Antibody changes against ZraR

The target is the transcriptional regulatory protein ZraR from the Burkholderia cepacia complex.

Target sequence: MRSLGGEAREFASGPAFLASDVVSRTGCLICDLQMPEMDGLEVLAEMEARSLHIPTLLVTAFVSARASERVRASTALCLLEKPIDAQELEGWLARALGYG

Starting antibody Fv, with the heavy chain (HC) and light chain (LC) each numbered sequentially: VH: QVQLVQSGAEVKKPGASVKVSCKASGYTFTHYFIVWVRQAPGQGLEWMGDLRIRNGAAFYSENFKGRVTMTRDTSTSTVYMELSSLRSEDTAVYYCARSDQIGQAFDHWGQGTLVTVSS VL: DIQMTQSPSSLSASVGDRVTITCQASQDISSSLSWYQQKPGKAPKLLIYYADRLEDGVPSRFSGSGSGQDYTLTISSLQPEDFATYYCLQSYGYLFTFGQGTKLEIK

Structure prediction before any mutation:
């Protein structure tokens, strides 16, 4: 799980990110869909409950029709299959946010 | 049941603009991207750009940046592609397609709109 | 930009033949590749996504394979209706890029 807002920060879990001092200044969140304590969709729901509208990319080990359906119904920008490099992330961010 | 129905053929002069529409039905419109792809006579497929329907964000191919604008109207489930400063090499069939950005594929296509640019 | 090179540009084959069409990317695209069939005067039709996953409703004689930079579409037993132009599409980078197409003609 990685927060982007001018520098990259890594977090071991959704609760660690949500409790951190960087939440209010995060410009983009990259988050695993499946995590032990709090999955990526639960992180999104908690951010919405706090009125935080952080652009979020979800990532997973395997993109399935079921995972895709769940993500399409959420506010997540997209769901990407790991491994993902910086170029792929930048491409999806550009599409999802409409740089221009 | 998914359908993308495009507006009819257009004939334009060099320097004009064209606006092609693509009306979507049979699915939740805001959950997908719409992409635009063109095909000049006897040539291959060329991606022009895409539009995220949920927020209206557009991303354009560098070959068309500055000349193309993609917009949507969620109340009518319709996407528009406008190409300005037309040239004879812009003569092509223009397709809209639904992008499953998660599957990264164009799974449903409109019927195509022929735009002819001639003096 | 990621360049996609299809081979061959055209081929002739007989009904029943096994046909292979390849796409080579200029860099590793991590299986972010799809295949399309286009018949004259018609819109393209999705066949394969994520390199090897068959789209619903597409006959099982179509299959995709490959990884990294090299990808293949196979038709295991060519039918008369498979007469078309085939395109690959990379969806990995900043730009979506089609291969230049492969025209499949029946002898």
């Amino acid at each position: 799980m990685r927060s982007l807002g001018g520098e990259a920060r890594e977090f071991a879990s959704g609760p660690a990110f949500l409790a951190s001092d960087v939440v209010s200044r995060t410009g983009c969140l990259i988050c695993d869909l499946q995590m032990p304590e709090m999955d990526g969709l639960e992180v999104l729901a908690e951010m919405e409950a706090r009125s935080l509208h952080i652009p979020t990319l979800l990532v997973t080990a395997f993109v399935s029709a079921r995972a895709s359906e769940r993500v399409r119904a959420s506010t997540a920008l997209c769901l990407l299959e790991k491994p993902i490099d910086a170029q792929e992330l930048e491409g999806w961010l550009a599409r999802a946010l409409g740089y221009g | 049941q998914v359908q993308l129905v495009q507006s009819g053929a257009e004939v334009k002069k060099p320097g004009a603009s064209v606006k092609v529409s693509c009306k979507a039905s049979g699915y939740t419109f805001t959950h997908y991207f719409i992409v635009w792809v063109r095909q000049a006579p006897g040539q291959g497929l060329e991606w022009m750009g895409d539009l995220r329907i949920r927020n209206g964000a557009a991303f354009y191919s560098e070959n068309f940046k500055g000349r193309v604008t993609m917009t949507r109207d969620t109340s009518t489930s319709t996407v528009y592609m406008e190409l300005s400063s037309l040239r004879s090499e812009d003569t092509a069939v223009y397709y809209c397609a639904r992008s499953d950005q998660i599957g990264q594929a164009f799974d449903h296509w409109g019927q195509g709109t022929l735009v002819t640019v001639s003096s | 930009d990621i360049q996609m090179t299809q081979s061959p540009s055209s081929l002739s084959a007989s009904v029943g033949d096994r046909v292979t069409i390849t796409c080579q990317a200029s860099q590793d695209i991590s299986s972010s590749l799809s295949w399309y069939q286009q018949k004259p005067g018609k819109a393209p039709k999705l066949l394969i996504y994520y390199a090897d996953r068959l789209e619903d409703g597409v006959p099982s004689r179509f299959s995709g394979s490959g990884s990294g930079q090299d990808y293949t579409l196979t038709i295991s037993s060519l039918q008369p209706e498979d007469f078309a132009t085939y395109y690959c599409l990379q969806s990995y980078g900043y730009l979506f890029t089609f291969g230049q197409g492969t025209k499949l003609e029946i002898k």

All structures and effects on binding are a model's predictions, presumably sensible but not measured.

Q: What does LC Y94L, in CDR-L3, do to the starting antibody?

A: Predicted binding is weaker, so the start remains the working design. Leucine removes an aromatic ring and its hydroxyl, but neither antibody is placed reliably enough for contacts to explain the result.

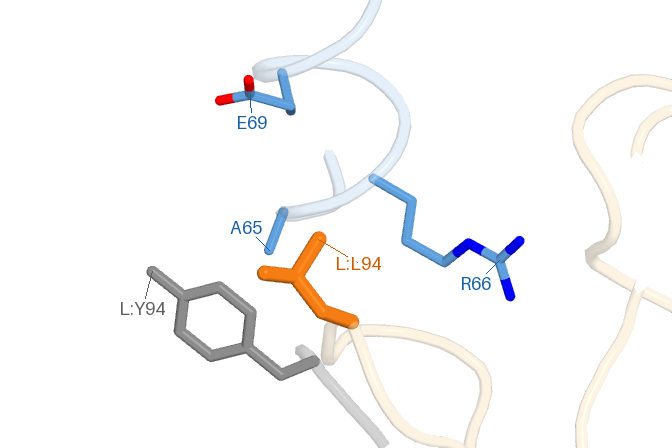
LC Y94L near target A65, R66 and E69, with the old binder laid onto the new pose, the old side chain gray, the new one orange and target residues blue. These views use one predicted model apiece and draw its polar contacts as dashes; some don't hold up in repeat predictions, and the text doesn't count them.

Q: How does HC D50Q in CDR-H2 fare alongside LC Y92H in CDR-L3?

A: The pair is expected to hurt and is dropped. It removes a negative charge and shrinks a ring, with the binding pose still uncertain.

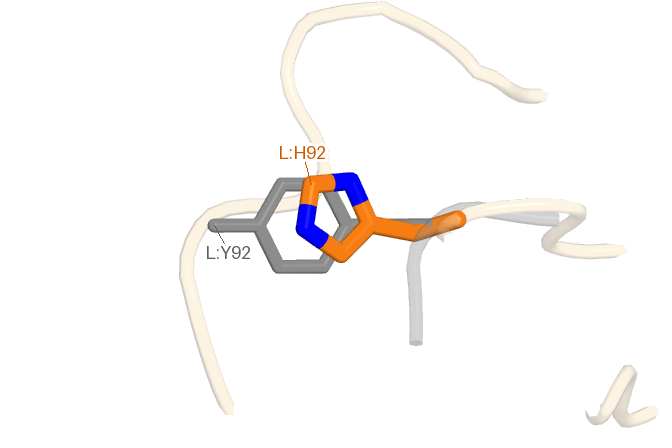
LC Y92H, with the old binder overlaid on the new pose and no target residue close enough to draw.

Q: What about HC I102H in CDR-H3 with LC S32T in CDR-L1?

A: Predicted affinity is lower, and neither is kept. Histidine adds polarity and threonine a methyl group, but there is no dependable interface to interpret.

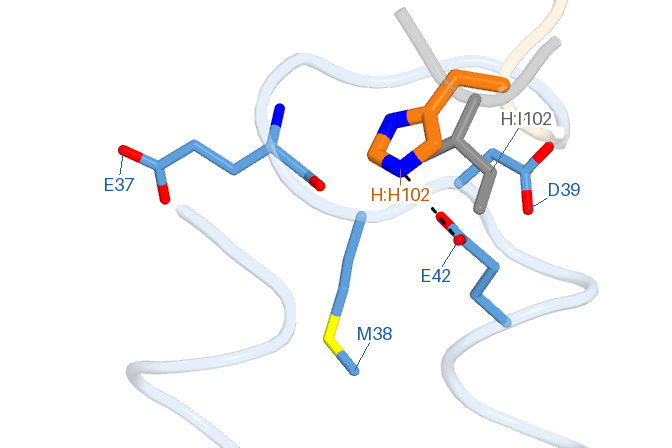
HC I102H near target E37, M38, D39 and E42, with the old binder overlaid.

Q: What if HC D100L, in CDR-H3, accompanies LC Y94L?

A: Predicted binding is reduced, so the start stays. Both sites become more hydrophobic without settling where the antibody sits.

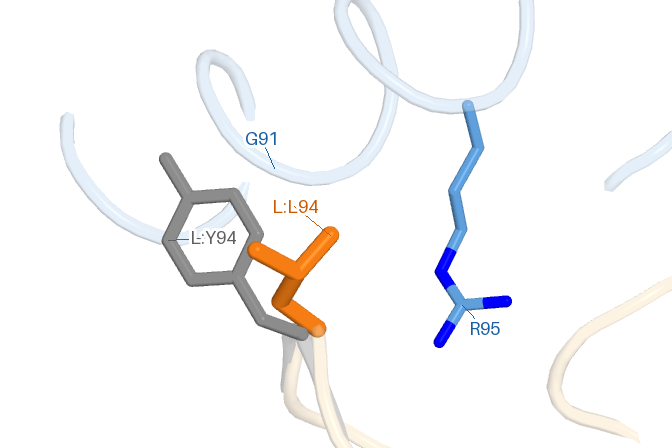
LC Y94L near target G91 and R95, with the old binder overlaid.

Q: What happens with HC R52V, in CDR-H2?

A: Predicted binding is far stronger, and this becomes the working design. A credible pose emerges, with the valine resting against target R95. The original arginine plausibly crowded and repelled that positive residue, whereas a small, neutral side chain can fit beside it.

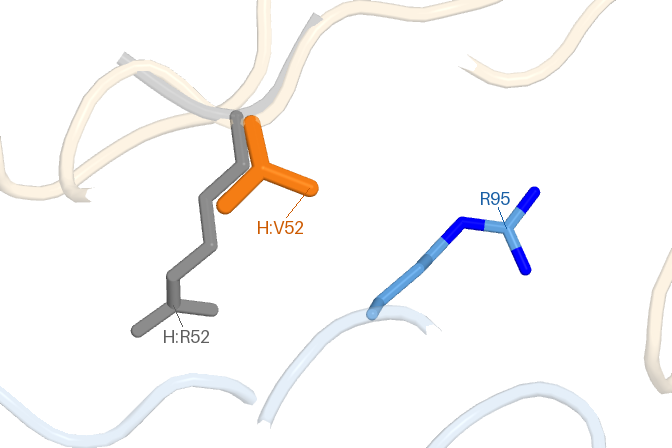
HC R52V beside target R95, with the old binder overlaid.

Q: How does LC R53L/F96A, in CDR-L2 and CDR-L3, compare?

A: Predicted affinity is higher, and both changes carry forward. LC R53 touched target F62 and V63, hydrogen-bonded to the V63 backbone and formed a salt bridge with E81. Leucine instead lies against target S64 and A65, while LC A96 gives up a marginal contact with target R95.

Nearby, LC Y50 gains a hydrogen bond to target E81 and LC Y49 meets target R72, although HC I102 leaves R72 and LC Y94 leaves target A94. CDR-L2 may sit more comfortably, but neither change is tested alone.

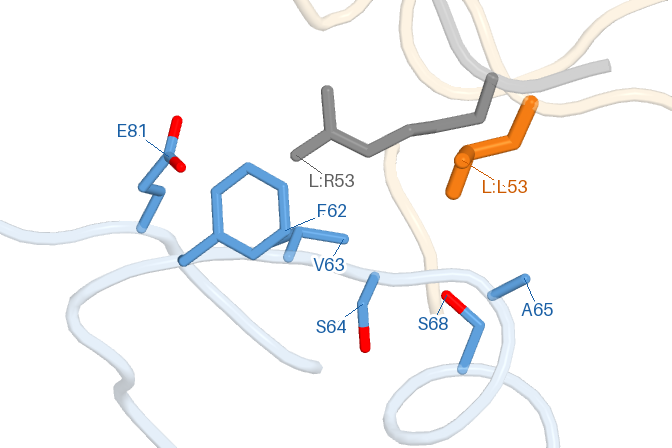
LC R53L among target F62, V63, S64, A65, S68 and E81.

Q: What is the effect of LC S30G, in CDR-L1?

A: Predicted binding is essentially unchanged, and serine stays. It only grazes target E88, so losing that contact appears to cost little.

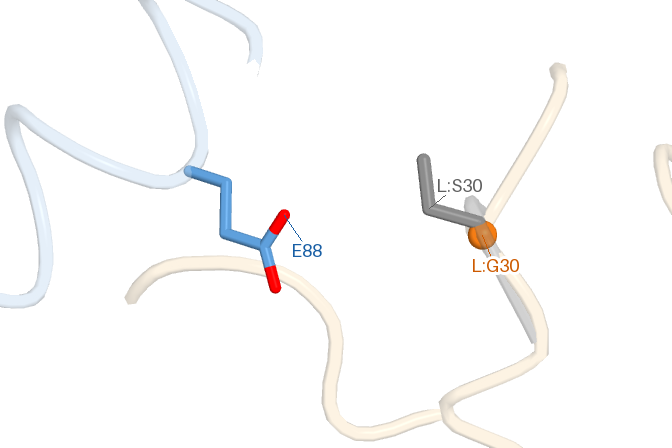
LC S30G near target E88.

Q: What follows from LC L53R/Y94E?

A: Predicted affinity is much lower, and the pair is rejected. The restored arginine trades contact with target S64 and A65 for contact and a hydrogen bond with V63, and LC Y49 loses its contact with target R72. LC E94 keeps the backbone hydrogen bond to target R95 but loses tyrosine's packing against G91 and R95. CDR-H3 also rearranges its contacts, so the cause could lie with either change.

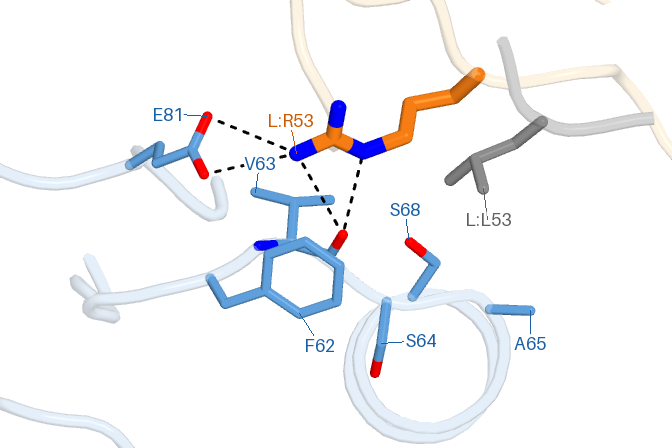
LC L53R among target F62, V63, S64, A65, S68 and E81.

Q: What does HC F59S do in CDR-H2?

A: It is expected to hurt, so phenylalanine stays. The ring covers target A94, R95, Y99 and G100, at a helix end and the following loop, while serine makes no lasting contact. A new contact between HC N55 and target G98 apparently cannot replace that broad surface.

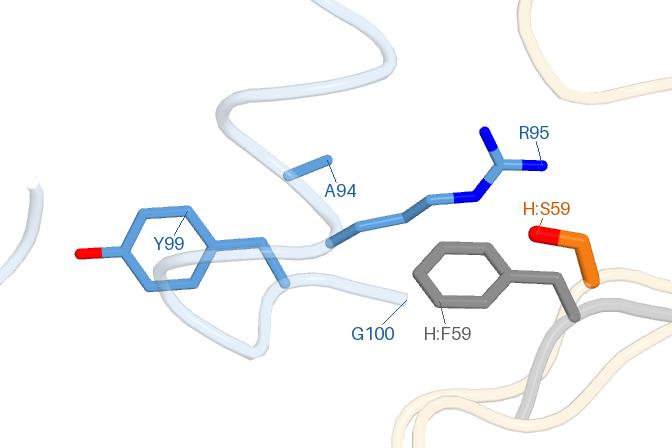
HC F59S beside target A94, R95, Y99 and G100.

Q: And HC N55L/A58T, in the same loop?

A: Predicted binding is weaker, and both are discarded. Leucine reaches target P55 but cannot reproduce asparagine's hydrogen bond to the R95 backbone, and threonine loses a faint contact with target G100. HC R54 gains a salt bridge to target E48, yet HC A57 leaves target G98 and LC Y50 loses its bond to target E81. The lost hydrogen bonds may outweigh the gains.

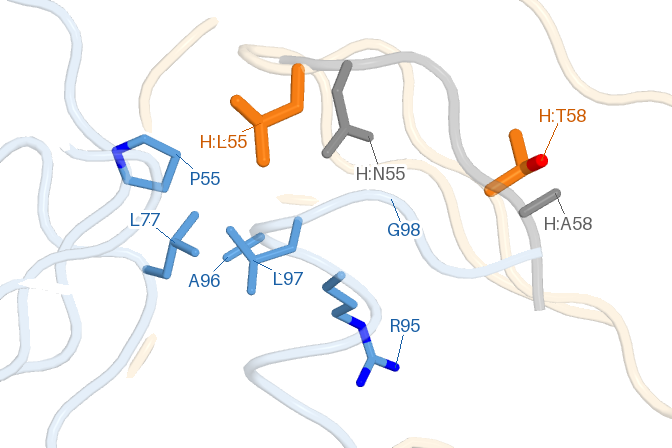
HC N55L/A58T with target P55, L77, R95 and G98.

Q: How does HC Q104N, in CDR-H3, combine with LC L53R?

A: Predicted binding is sharply reduced, and the working design stands. The shorter HC N104 still touches target W92. LC R53 bonds to the target V63 backbone but loses A65, and LC Y50 no longer lies against target E81. Both designs that restore this arginine fare badly, which implicates it without isolating it.

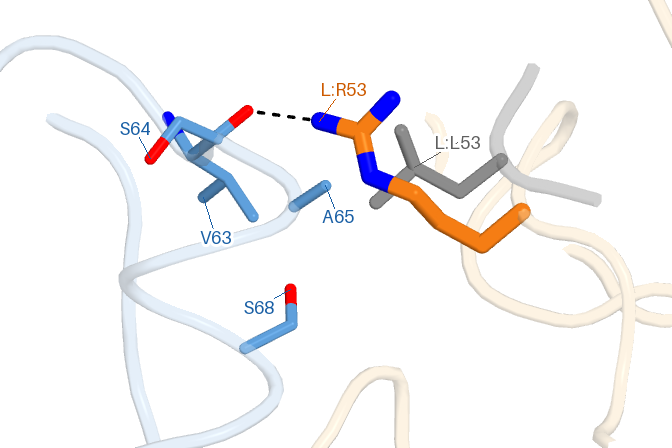
LC L53R near target V63, S64, A65 and S68.

Q: What comes of LC Y50K/G93Q, in CDR-L2 and CDR-L3?

A: Predicted affinity is lower, so neither is adopted. Lysine still touches target V63 but, despite its complementary charge, loses tyrosine's packing and hydrogen bond with E81. Glutamine adds contacts with target Q87 and E88 and a backbone hydrogen bond to R95. Losing the ring may be the cost, though losing glycine's flexibility could also matter.

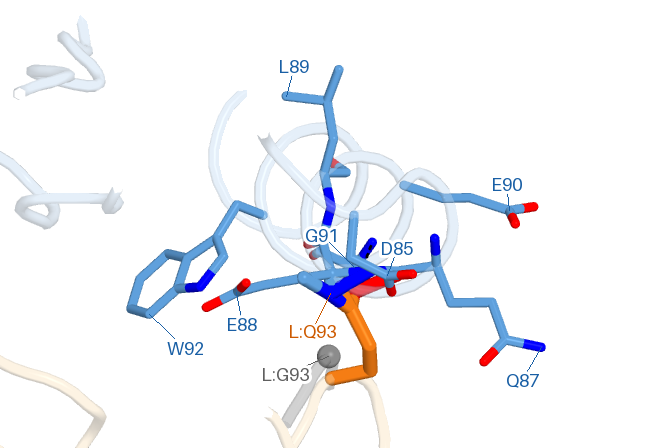
LC G93Q near target D85, Q87, E88, G91 and W92.

Q: Where does LC S30E/Y92T lead?

A: Predicted binding is about the same, and the pair is left out. LC E30 puts a negative charge near target E88, and LC T92 loses tyrosine's hydrogen bond to target D85 and its close fit with Q87 and E88. New hydrogen bonds from HC Q101 to the backbone of target V71 and S74 may compensate.

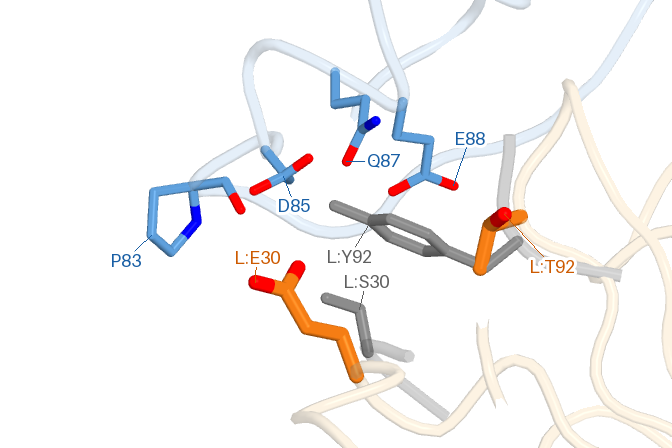
LC S30E/Y92T with target P83, D85, Q87 and E88.

Q: What about HC D100I together with LC Y92H?

A: Predicted binding is improved, and both join the working design. Isoleucine replaces a salt bridge to target R72 with packing, while HC D107 takes up a salt bridge to that arginine and HC I102 also meets it. LC H92 retains the hydrogen bond to target D85 and contacts with Q87 and E88, and now nestles against D85 too. HC Q101 gains a bond to the target S74 backbone. Better enclosure of R72 is a plausible reason, but the credit cannot be divided.

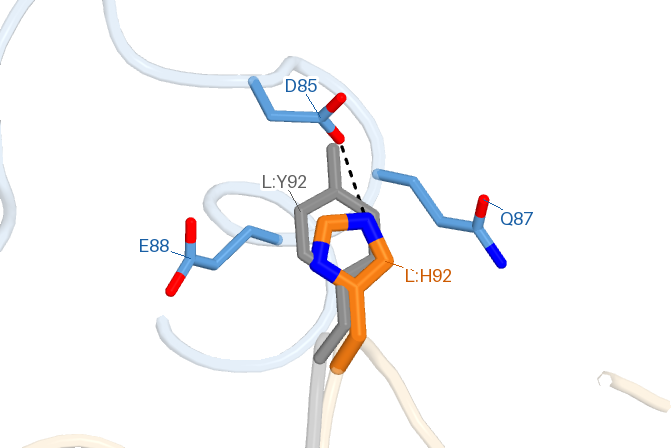
LC Y92H beside target D85, Q87 and E88.

Q: How does HC I53P, in CDR-H2, fare with LC Y94T?

A: Predicted affinity is about level, and neither is retained. HC position 53 makes no stable target contact either way. Threonine trades tyrosine's contacts with target E90, G91 and A94 for contact with R95, keeping the backbone hydrogen bond, which needs no ring.

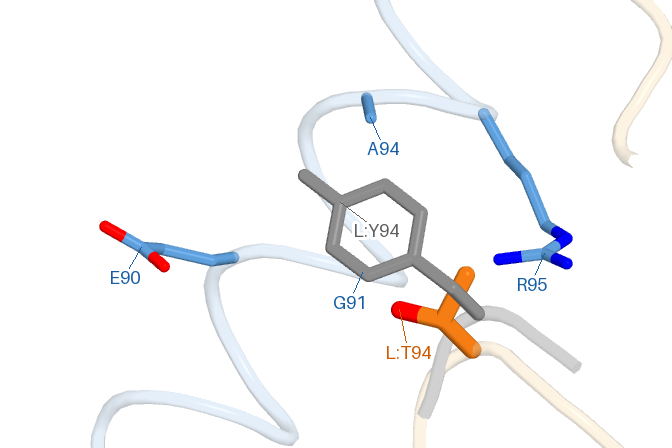
LC Y94T near target E90, G91, A94 and R95.

Q: What if HC Q104F is paired with LC Y94L?

A: Predicted binding is roughly unchanged, so the working design stays. Phenylalanine meets target W92 as glutamine did, and leucine preserves contact with target G91 and the backbone bond to R95. LC Y94L was expected to hurt the starting antibody, so its effect seems to depend on context.

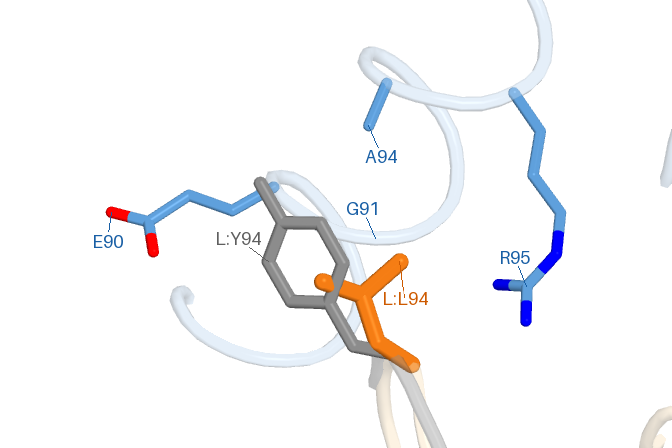
LC Y94L near target E90, G91, A94 and R95.

Q: What does HC I53P/Q104F do?

A: It is expected to make little difference and is not adopted. Proline stays off the target, phenylalanine touches target W92, and LC H92 loses contact with target E88. An aromatic partner for W92 shows no evident advantage.

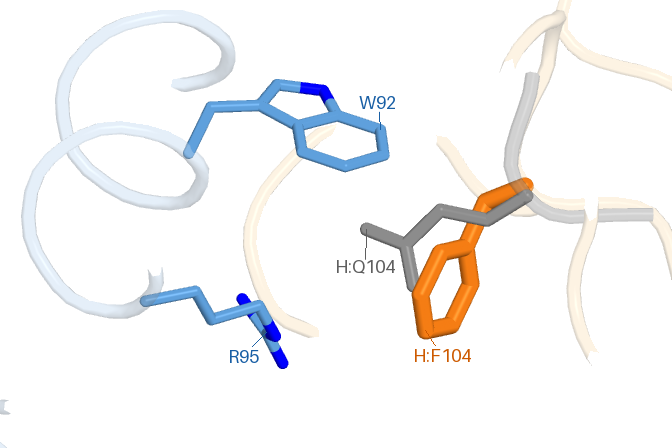
HC Q104F beside target W92 and R95.

Q: Which design is best overall?

A: It carries HC R52V/D100I and LC R53L/Y92H/F96A, with a confidently modelled interface and far stronger predicted binding than the start.

Its sequence is: VH: QVQLVQSGAEVKKPGASVKVSCKASGYTFTHYFIVWVRQAPGQGLEWMGDLVIRNGAAFYSENFKGRVTMTRDTSTSTVYMELSSLRSEDTAVYYCARSIQIGQAFDHWGQGTLVTVSS VL: DIQMTQSPSSLSASVGDRVTITCQASQDISSSLSWYQQKPGKAPKLLIYYADLLEDGVPSRFSGSGSGQDYTLTISSLQPEDFATYYCLQSHGYLATFGQGTKLEIK

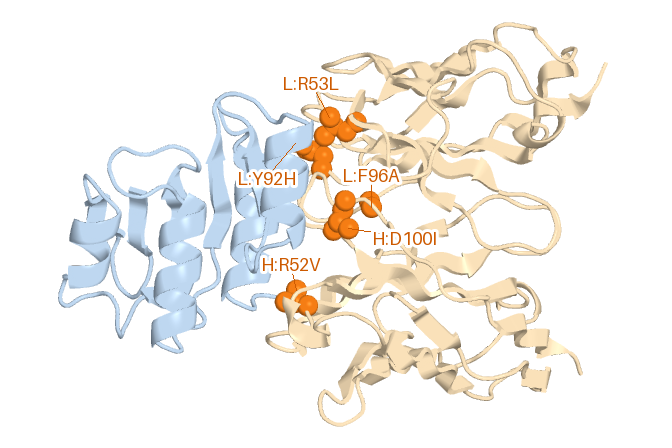
The final complex, with the target pale blue, the binder pale orange and side chains that differ from the start as orange spheres.

Q: What does this target want from a binder?

A: Around target R95, the predictions favor a small, neutral HC V52 and the broad ring of HC F59, the preferences best supported by single changes. HC D50 supplies a salt bridge there, HC N55 bonds to the target backbone, and HC F33 spans target L77, W92 and R95.

Around target R72, they favor packing from HC I100, HC I102 and LC Y49, with acidic partners at HC D107 and LC E55. Polar HC Q101 bonds to the backbone of target V71, S74 and A76. The favored light chain offers hydrophobic L53 to target A65, and the hydrogen-bonding rings of LC Y50 and LC H92 to target E81 and D85, respectively.

HC positions 53 and 104 and LC positions 30 and 94 appear to tolerate some variation. The predictions argue against arginine at HC 52 and serine at HC 59 and, less directly, against arginine at LC 53, lysine at LC 50 and leucine at HC 55.